Scientist: The target is an intracellular proteinase inhibitor BsuPI domain-containing protein from unclassified Candidatus Peribacteria, possibly just one domain of it.

Target sequence: MRKFCVLFCSAAALLLSACSQEEHTLRVSQILIGSGTNEAEEIVVYKDSFLPSDKTFYAHVFTEGFFEPEEVTGAWWYVPQDRKIFETSVEVNPQYPVAKFVLTNTTERWAVGEYLFTVSRGKKQLGEKRITVLERGE

Starting minibinder: MREERLRREYEAIARELALEQIRSGRDYTIRVRFERIEFPDGDAAYAVSVTIRDREGRDLYALTVLFPPQ

The two are predicted to dock like this:
């Protein structure tokens, strides 16, 4: 941390602005989960509860607070066994700040239980969304 | 040799699925990654990740497709 801040009295607020230029930190403003998108690739069927026979999870991550292209990583987890299913990365930038992740299962079914979608930048987790897969009751 | 055959087949399927969601005939950069994984229930599986980037450098999306071991 550079120590260029000299004095402050009441004018310290201006100096703090100048001295506090840490790199802007990318943050996640919203995570949308759904089962389908429209022709503009926007989620139109929002849901956080799925059947084992559902094939695809959509996760759209909205980002803000950055000025250069940055990489974000999306990861899918099966909570009952604390198991990461898979992770992948996409690049976002200020003009296109939405990271879009799609997970499709071509096998017979998803295991019943809780799933988690997480978003990170490097080692820092920026957000998460819970997803539940449940059998239809009756 | 068998895994190499599965890799080619599963990559082709995943690539086709990813491109199906794109209406334009514009040029894309496509990155494909094939990995062996475990399904949530512990069975062996494969994952193919396809990231599509347009000419302007925008990542349009990342599709991951899970395939059975055979």
């Amino acid at each position: 941390m550079r120590k260029f801040c000299v004095l402050f009295c009441s004018a310290a607020a201006l100096l703090l602005s100048a001295c506090s230029q840490e790199e802007h930190t990318l943050r996640v403003s919203q995570i949308l989960i759904g089962s389908g998108t429209n022709e503009a690739e926007e989620i139109v069927v929002y849901k956080d509860s799925f059947l084992p026979s559902d094939k695809t999870f959509y996760a759209h991550v909205f980002t803000e607070g950055f000025f250069e292209p940055e990489e974000v990583t999306g990861a899918w987890w099966y909570v009952p066994q604390d198991r990461k299913i898979f992770e992948t990365s996409v690049e976002v930038n200020p003009q296109y700040p939405v990271a879009k992740f799609v997970l499709t299962n071509t096998t017979e079914r998803w295991a019943v239980g809780e799933y988690l979608f997480t978003v990170s930048r490097g080692k820092k987790q920026l957000g998460e969304k819970r997803i539940t897969v449940l059998e239809r009751g009756e | 040799m068998r895994e190499e055959r599965l890799r080619r087949e599963y990559e082709a399927i995943a690539r086709e699925l990813a491109l199906e969601q794109i209406r334009s005939g514009r040029d894309y950069t496509i990155r494909v990654r094939f990995e062996r994984i475990e399904f949530p229930d512990g069975d062996a599986a494969y994952a193919v990740s396809v990231t599509i980037r347009d000419r302007e450098g925008r990542d349009l999306y990342a599709l991951t497709v899970l395939f059975p071991p055979q």

Colleague: All structures and binding effects here are computed, not measured.

Scientist: After T64S and V65L, does the binder attach better than before?

Colleague: No, it is predicted to attach far less well. Binder Thr64 lies against target Phe86 and Leu103, while Val65 only grazes the target. Serine may offer too little nonpolar surface, but no reliable complex emerges to check this.

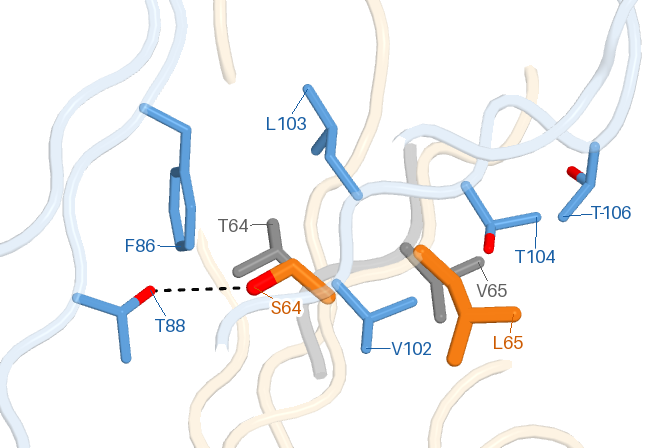
T64S and V65L near target Phe86 and Leu103, with old side chains gray, new ones orange and target residues blue. Dashes in these pictures mark polar contacts in a single prediction; the text follows the consensus of the predictions, so the two can differ.

Scientist: Would P40V, A47F, L66D and P68T hurt the binder's grip?

Colleague: Yes, predicted binding weakens greatly, with no dependable placement. Binder Leu66 normally nestles against target Ile85, Leu103 and Trp110, where a charged aspartate is probably costly. Phenylalanine at binder position 47 might also crowd target Phe86.

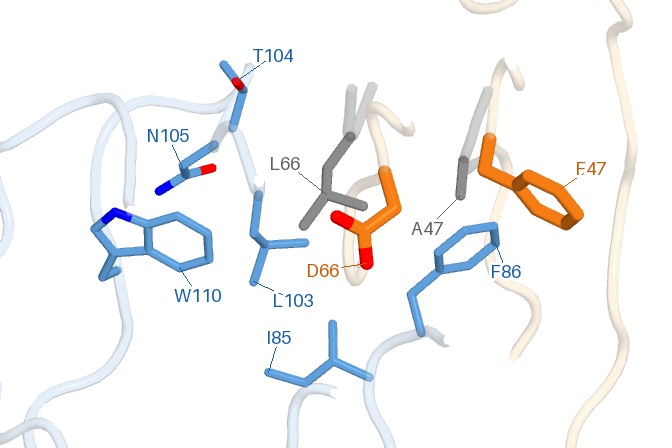
L66D and A47F near target Ile85, Phe86, Leu103 and Trp110.

Scientist: Are P40W and T64W tolerated without loss of affinity?

Colleague: No, much of the predicted affinity is lost. Binder Trp40 trades proline's contact with target Ile85 for Trp110 and Ala111, and binder Trp64 reaches as far as target Gly74 and Trp76. Binder Arg33 loses its packing on target Phe86, so the bulk may disturb the existing fit.

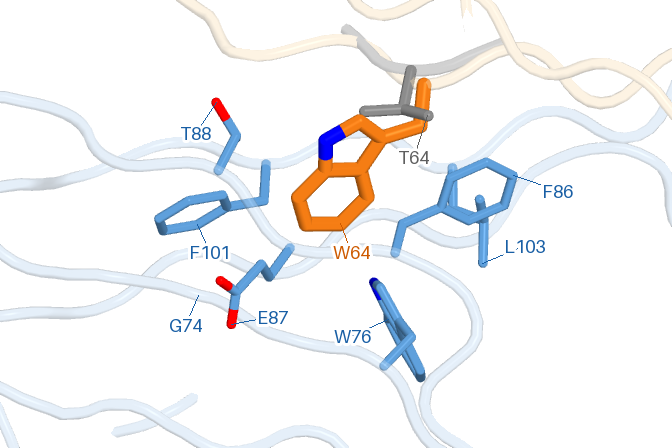
T64W among target Gly74, Trp76, Phe86 and Leu103.

Scientist: Does the binder attach better with R23P, E38V, L63V and T64I?

Colleague: No, it is expected to attach less well. Binder Val63 and Ile64 keep the old contacts on the third strand. But E38V removes a salt bridge to target Arg83, and R23P gives up contact with target Glu39. Those losses plausibly matter.

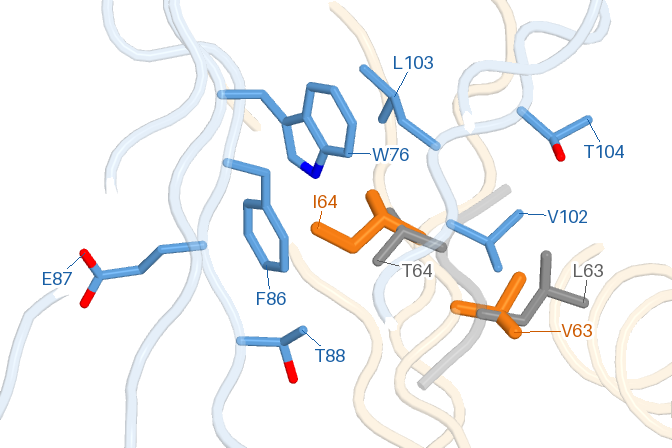
T64I and L63V beside target Phe86, Val102 and Leu103.

Scientist: Would R23K, R31V, D59F and A62L weaken its hold?

Colleague: Yes, sharply, in the prediction. Binder Phe59 loses aspartate's hydrogen bond to the backbone of target Glu91, and the contacts at binder positions 23 and 31 fade. Binder Leu62 presses against target Thr88, Val90 and Phe101, perhaps too large for a spot where the two backbones pair.

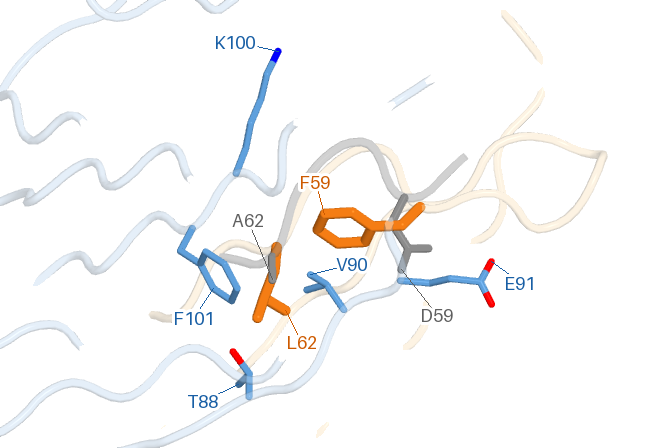
A62L and D59F near target Thr88, Val90, Glu91 and Phe101.

Scientist: Can it take A47V, A62N, L63I and F67I without losing affinity?

Colleague: No, predicted affinity falls steeply, and the binder finds no convincing position. Binder Ala47 sits against target Phe86, and Ala62 pairs with the backbone of target Lys100 and Val102. Both may be short of room, though no single mutation can be blamed.

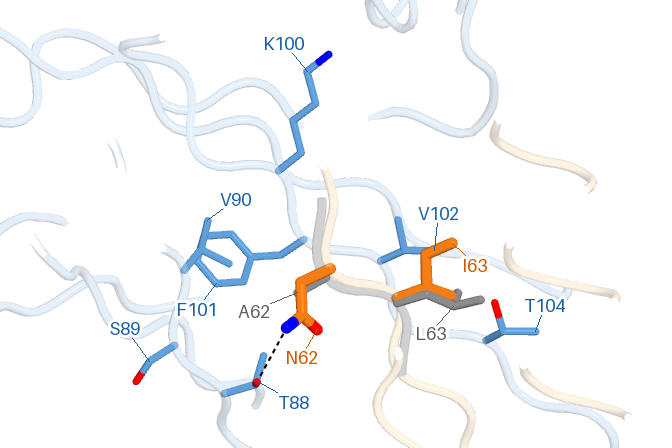
A62N and L63I near target Lys100, Phe101 and Val102.

Scientist: Is attachment better after E35I, I37V, Y61L and A62K?

Colleague: No, it is predicted to be far worse. Binder Val37 retreats from target Phe86, and binder Leu61 from target Lys100. Binder Lys62 adds a hydrogen bond to the backbone of target Ser89, but binder Arg33 loses its hold on target Phe86 and Glu87. Again, a larger side chain at 62 may prevent a close fit.

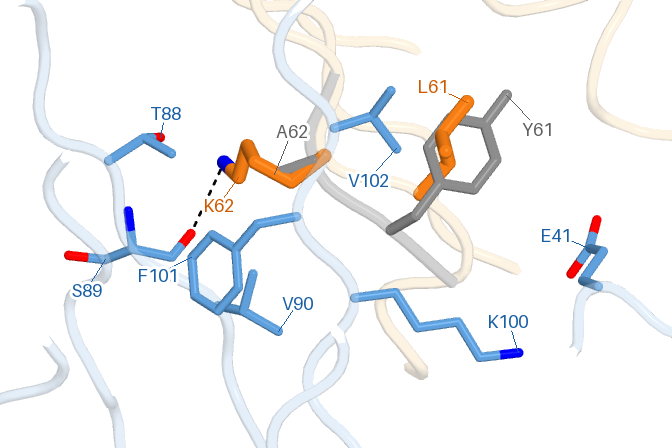
A62K and Y61L near target Thr88, Ser89, Val90 and Lys100.

Scientist: Would Q21A, D59E, L63S and L66E hurt the grip?

Colleague: Yes, the computed grip is much weaker, with no trustworthy bound structure. L66E again brings charge to a hydrophobic patch, a likely liability, and L63S shrinks the side chain resting on target Val102.

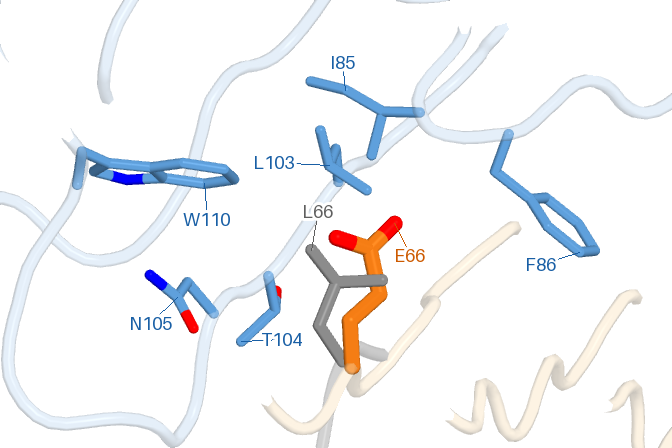
L66E overlaid on the earlier design's pose, near target Ile85, Leu103 and Trp110.

Scientist: Is affinity preserved with R23W and P68S?

Colleague: No, a large loss is predicted, and the binder's placement becomes uncertain. Tryptophan removes a positive charge beside target Glu39, while serine replaces a rigid proline lying against target Thr107. Either could contribute.

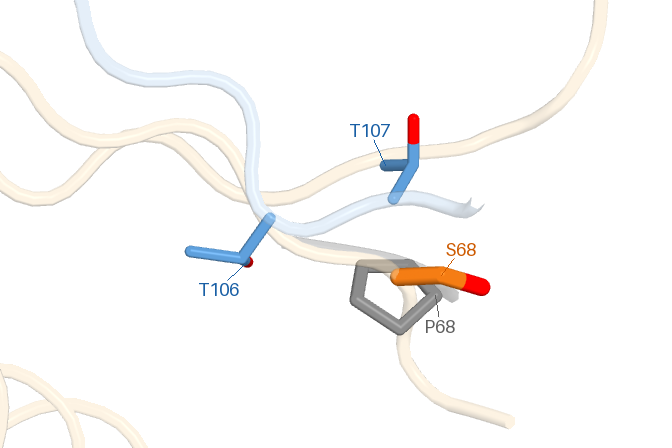
P68S beside target Thr106 and Thr107.

Scientist: With only L63V and T64I, does the binder attach better?

Colleague: Yes, it is predicted to attach better, and this design becomes the baseline. Binder Val63 still meets target Val102, and binder Ile64 meets target Phe86 and Leu103. Both are beta-branched, which suits a strand, and isoleucine presumably matches those nonpolar neighbors better than threonine. Binder Gln21 and Arg23 also gain hydrogen bonds to target Tyr58 and Thr37, respectively. The earlier setback with this pair therefore points to R23P, E38V or both.

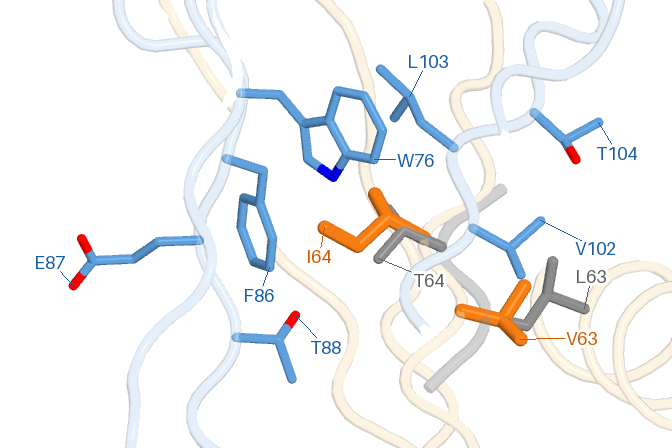
T64I and L63V against target Phe86, Val102 and Leu103.

Scientist: Would adding Q21E, S24P, F39L and F67Y loosen its hold?

Colleague: Yes, predicted binding weakens. Binder Glu21 keeps the bond to target Tyr58, and binder Leu39 picks up target Thr107, but binder Tyr67 eases off target Thr106. Binder Arg23 loses contacts with target Thr37, Glu39 and Glu41, possibly because the neighboring proline reshapes its loop.

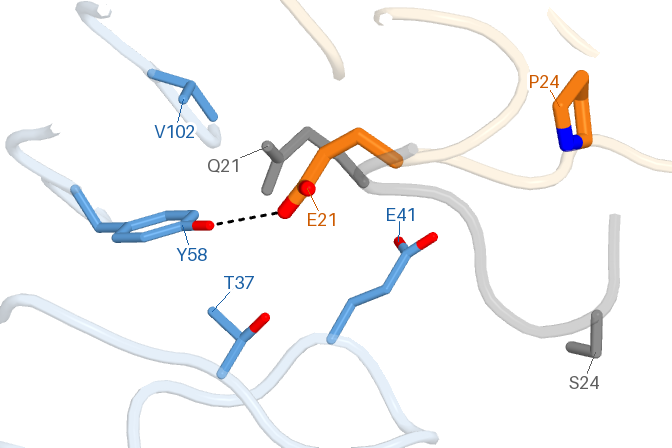
Q21E and S24P near target Thr37, Glu41 and Tyr58.

Scientist: Are R23P, D59L, A62G and V63H tolerated?

Colleague: No, modelled affinity drops heavily. Binder Pro23 abandons arginine's whole network with target Thr37, Asn38, Glu39 and Glu41, and binder Leu59 loses the hydrogen bond to target Glu91. Binder Gly62 preserves the backbone pairing and His63 adds a bond to target Thr104, apparently without compensating.

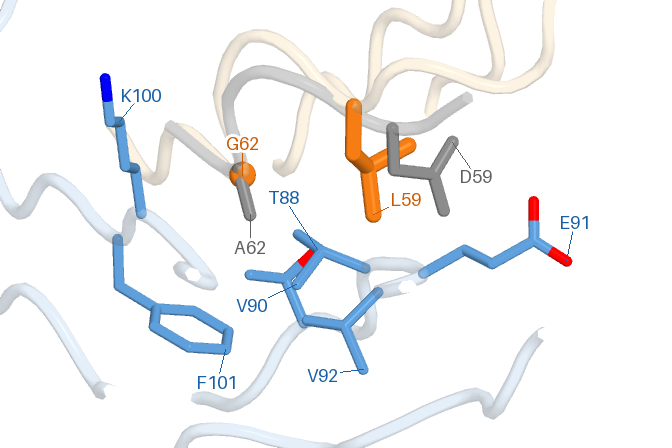
A62G and D59L near target Val90, Glu91, Lys100 and Phe101.

Scientist: Do R23K, E35D, P40V and L60A improve attachment?

Colleague: No, it is predicted to stay about as before, so the baseline stands. Binder Lys23 keeps a positive charge beside target Glu39 and Glu41, and binder Asp35 still touches target Phe86. Binder Ala60 gains backbone pairing with target Lys100, perhaps offsetting the lost hydrogen bonds at binder positions 23 and 59.

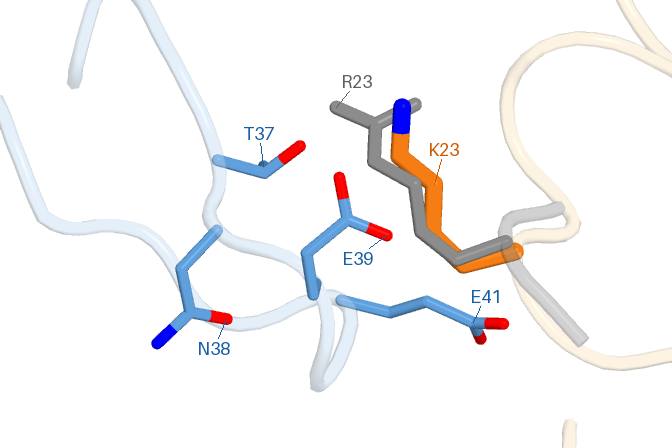
R23K beside target Thr37, Asn38, Glu39 and Glu41.

Scientist: Would R33F, I64W, V65Y and L66T hurt the grip?

Colleague: Yes, severely by prediction, leaving no credible docking. Phenylalanine cannot make binder Arg33's hydrogen bond to target Glu87. Tryptophan may again be too bulky at 64, and threonine probably covers the hydrophobic patch less well than binder Leu66.

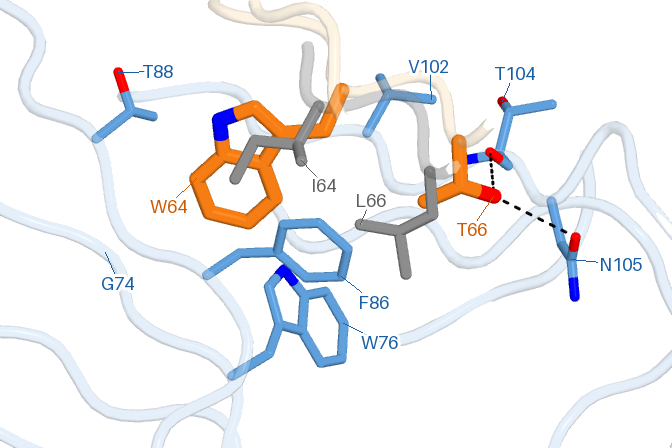
I64W and L66T near target Trp76, Phe86 and Thr104.

Scientist: Are E9R, Q21E, F39L and A62G tolerated without loss of affinity?

Colleague: Yes, predicted affinity even improves, making this the new baseline. Binder Glu21 holds target Tyr58, binder Leu39 shifts from target Arg83 to Thr107, and binder Arg9 makes no lasting contact. Binder Gly62 sheds alanine's packing but keeps the backbone bonds, perhaps letting the strands settle closer. The contacts single out no cause, and Q21E, F39L and A62G have all appeared in weaker designs, so their company matters.

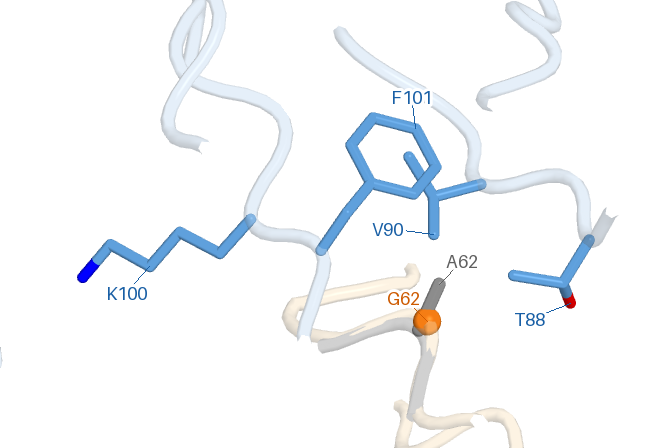
A62G near target Thr88, Val90, Lys100 and Phe101.

Scientist: Does it attach better after D41E and Y61A?

Colleague: No, about the same is expected, and neither is kept. Binder Glu41 reaches target Ala111, while binder Ala61 gives up tyrosine's hydrogen bond to target Glu41 and most of its contact with Lys100. Either the tyrosine contributes little or the changes cancel.

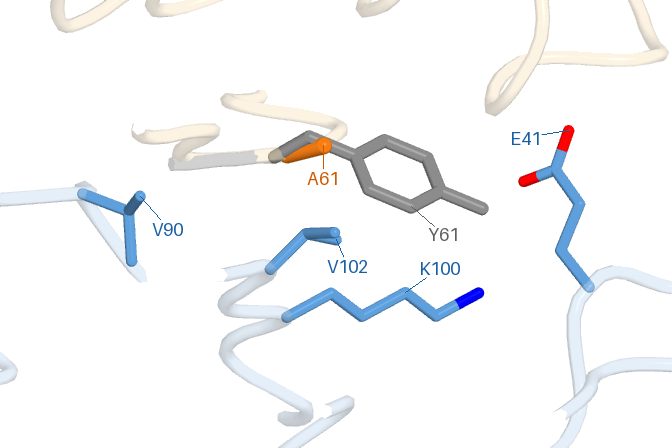
Y61A near target Glu41, Val90 and Lys100.

Scientist: Would I22V, A45G, S49A and L60K weaken binding?

Colleague: No, they are predicted to strengthen it, and all join the baseline. Binder Leu60 only brushed the target. Lys60 lays its long chain along target Val90, Glu91 and Val92, hydrogen-bonds to the Tyr96 backbone and pairs with target Lys100. Binder Ala49 swaps serine's bond to target Thr88 for packing on Phe86, while binder positions 22 and 45 hardly participate. Lysine is a plausible contributor, though it is not tested alone.

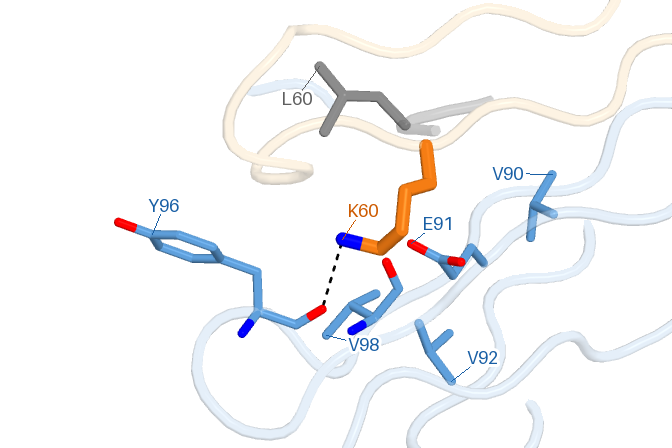
L60K alongside target Val90, Glu91, Val92 and Tyr96.

Scientist: Is affinity retained with R23V and P40Q?

Colleague: No, predicted affinity falls. Binder Gln40 touches the same target residues as proline: Tyr78, Ile85, Trp110 and Tyr115. Binder Val23 only touches target Glu41, losing arginine's charge and hydrogen bonds, which seems the likelier cause.

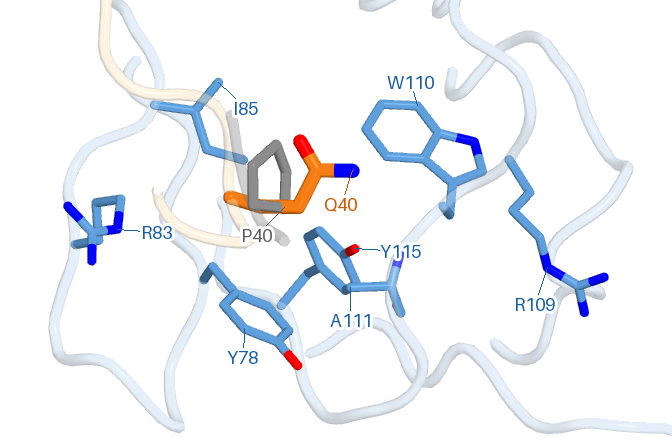
P40Q among target Tyr78, Ile85, Trp110 and Tyr115.

Scientist: Which design comes out best overall?

Colleague: The one combining E9R, Q21E, I22V, F39L, A45G, S49A, L60K, A62G, L63V and T64I. It is predicted to bind far better than the start, with a confidently modelled interface.

Its sequence is: MREERLRRRYEAIARELALEEVRSGRDYTIRVRFERIELPDGDAGYAVAVTIRDREGRDKYGVIVLFPPQ

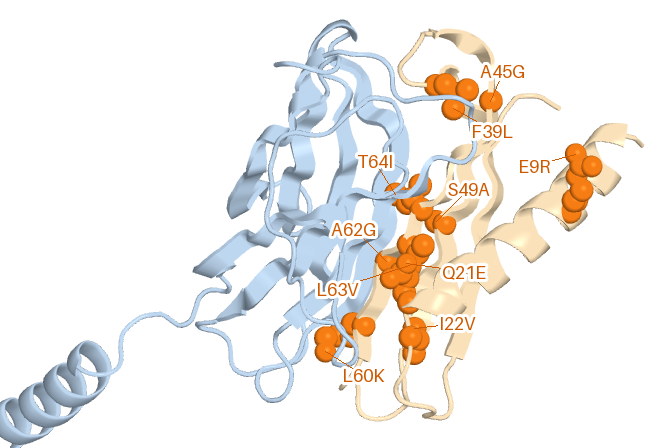
The final complex, with the target pale blue, the binder pale orange and side chains that differ from the start as orange spheres.

Scientist: What does this target want from a binder?

Colleague: The predictions favor a strand whose backbone, at binder positions 60, 62, 64 and 66, pairs with target Lys100 through Thr106. Along it they favor lysine at 60, glycine or alanine at 62, valine at 63, isoleucine at 64 and leucine at 66 against target Ile85, Leu103 and Trp110.

Around that strand, the best design covers target Phe86 with binder Arg33, Glu35, Ile37, Ala47 and Ala49. It also keeps binder Glu38 paired with target Arg83, a hydrogen-bonding side chain at 21 for target Tyr58, and a positive residue at 23 for target Glu39 and Glu41.

The predictions argue against larger side chains at 62, tryptophan at 64, charged or polar residues at 66, and losing the charge at 23. Since the mutations always come in groups, each preference remains an inference.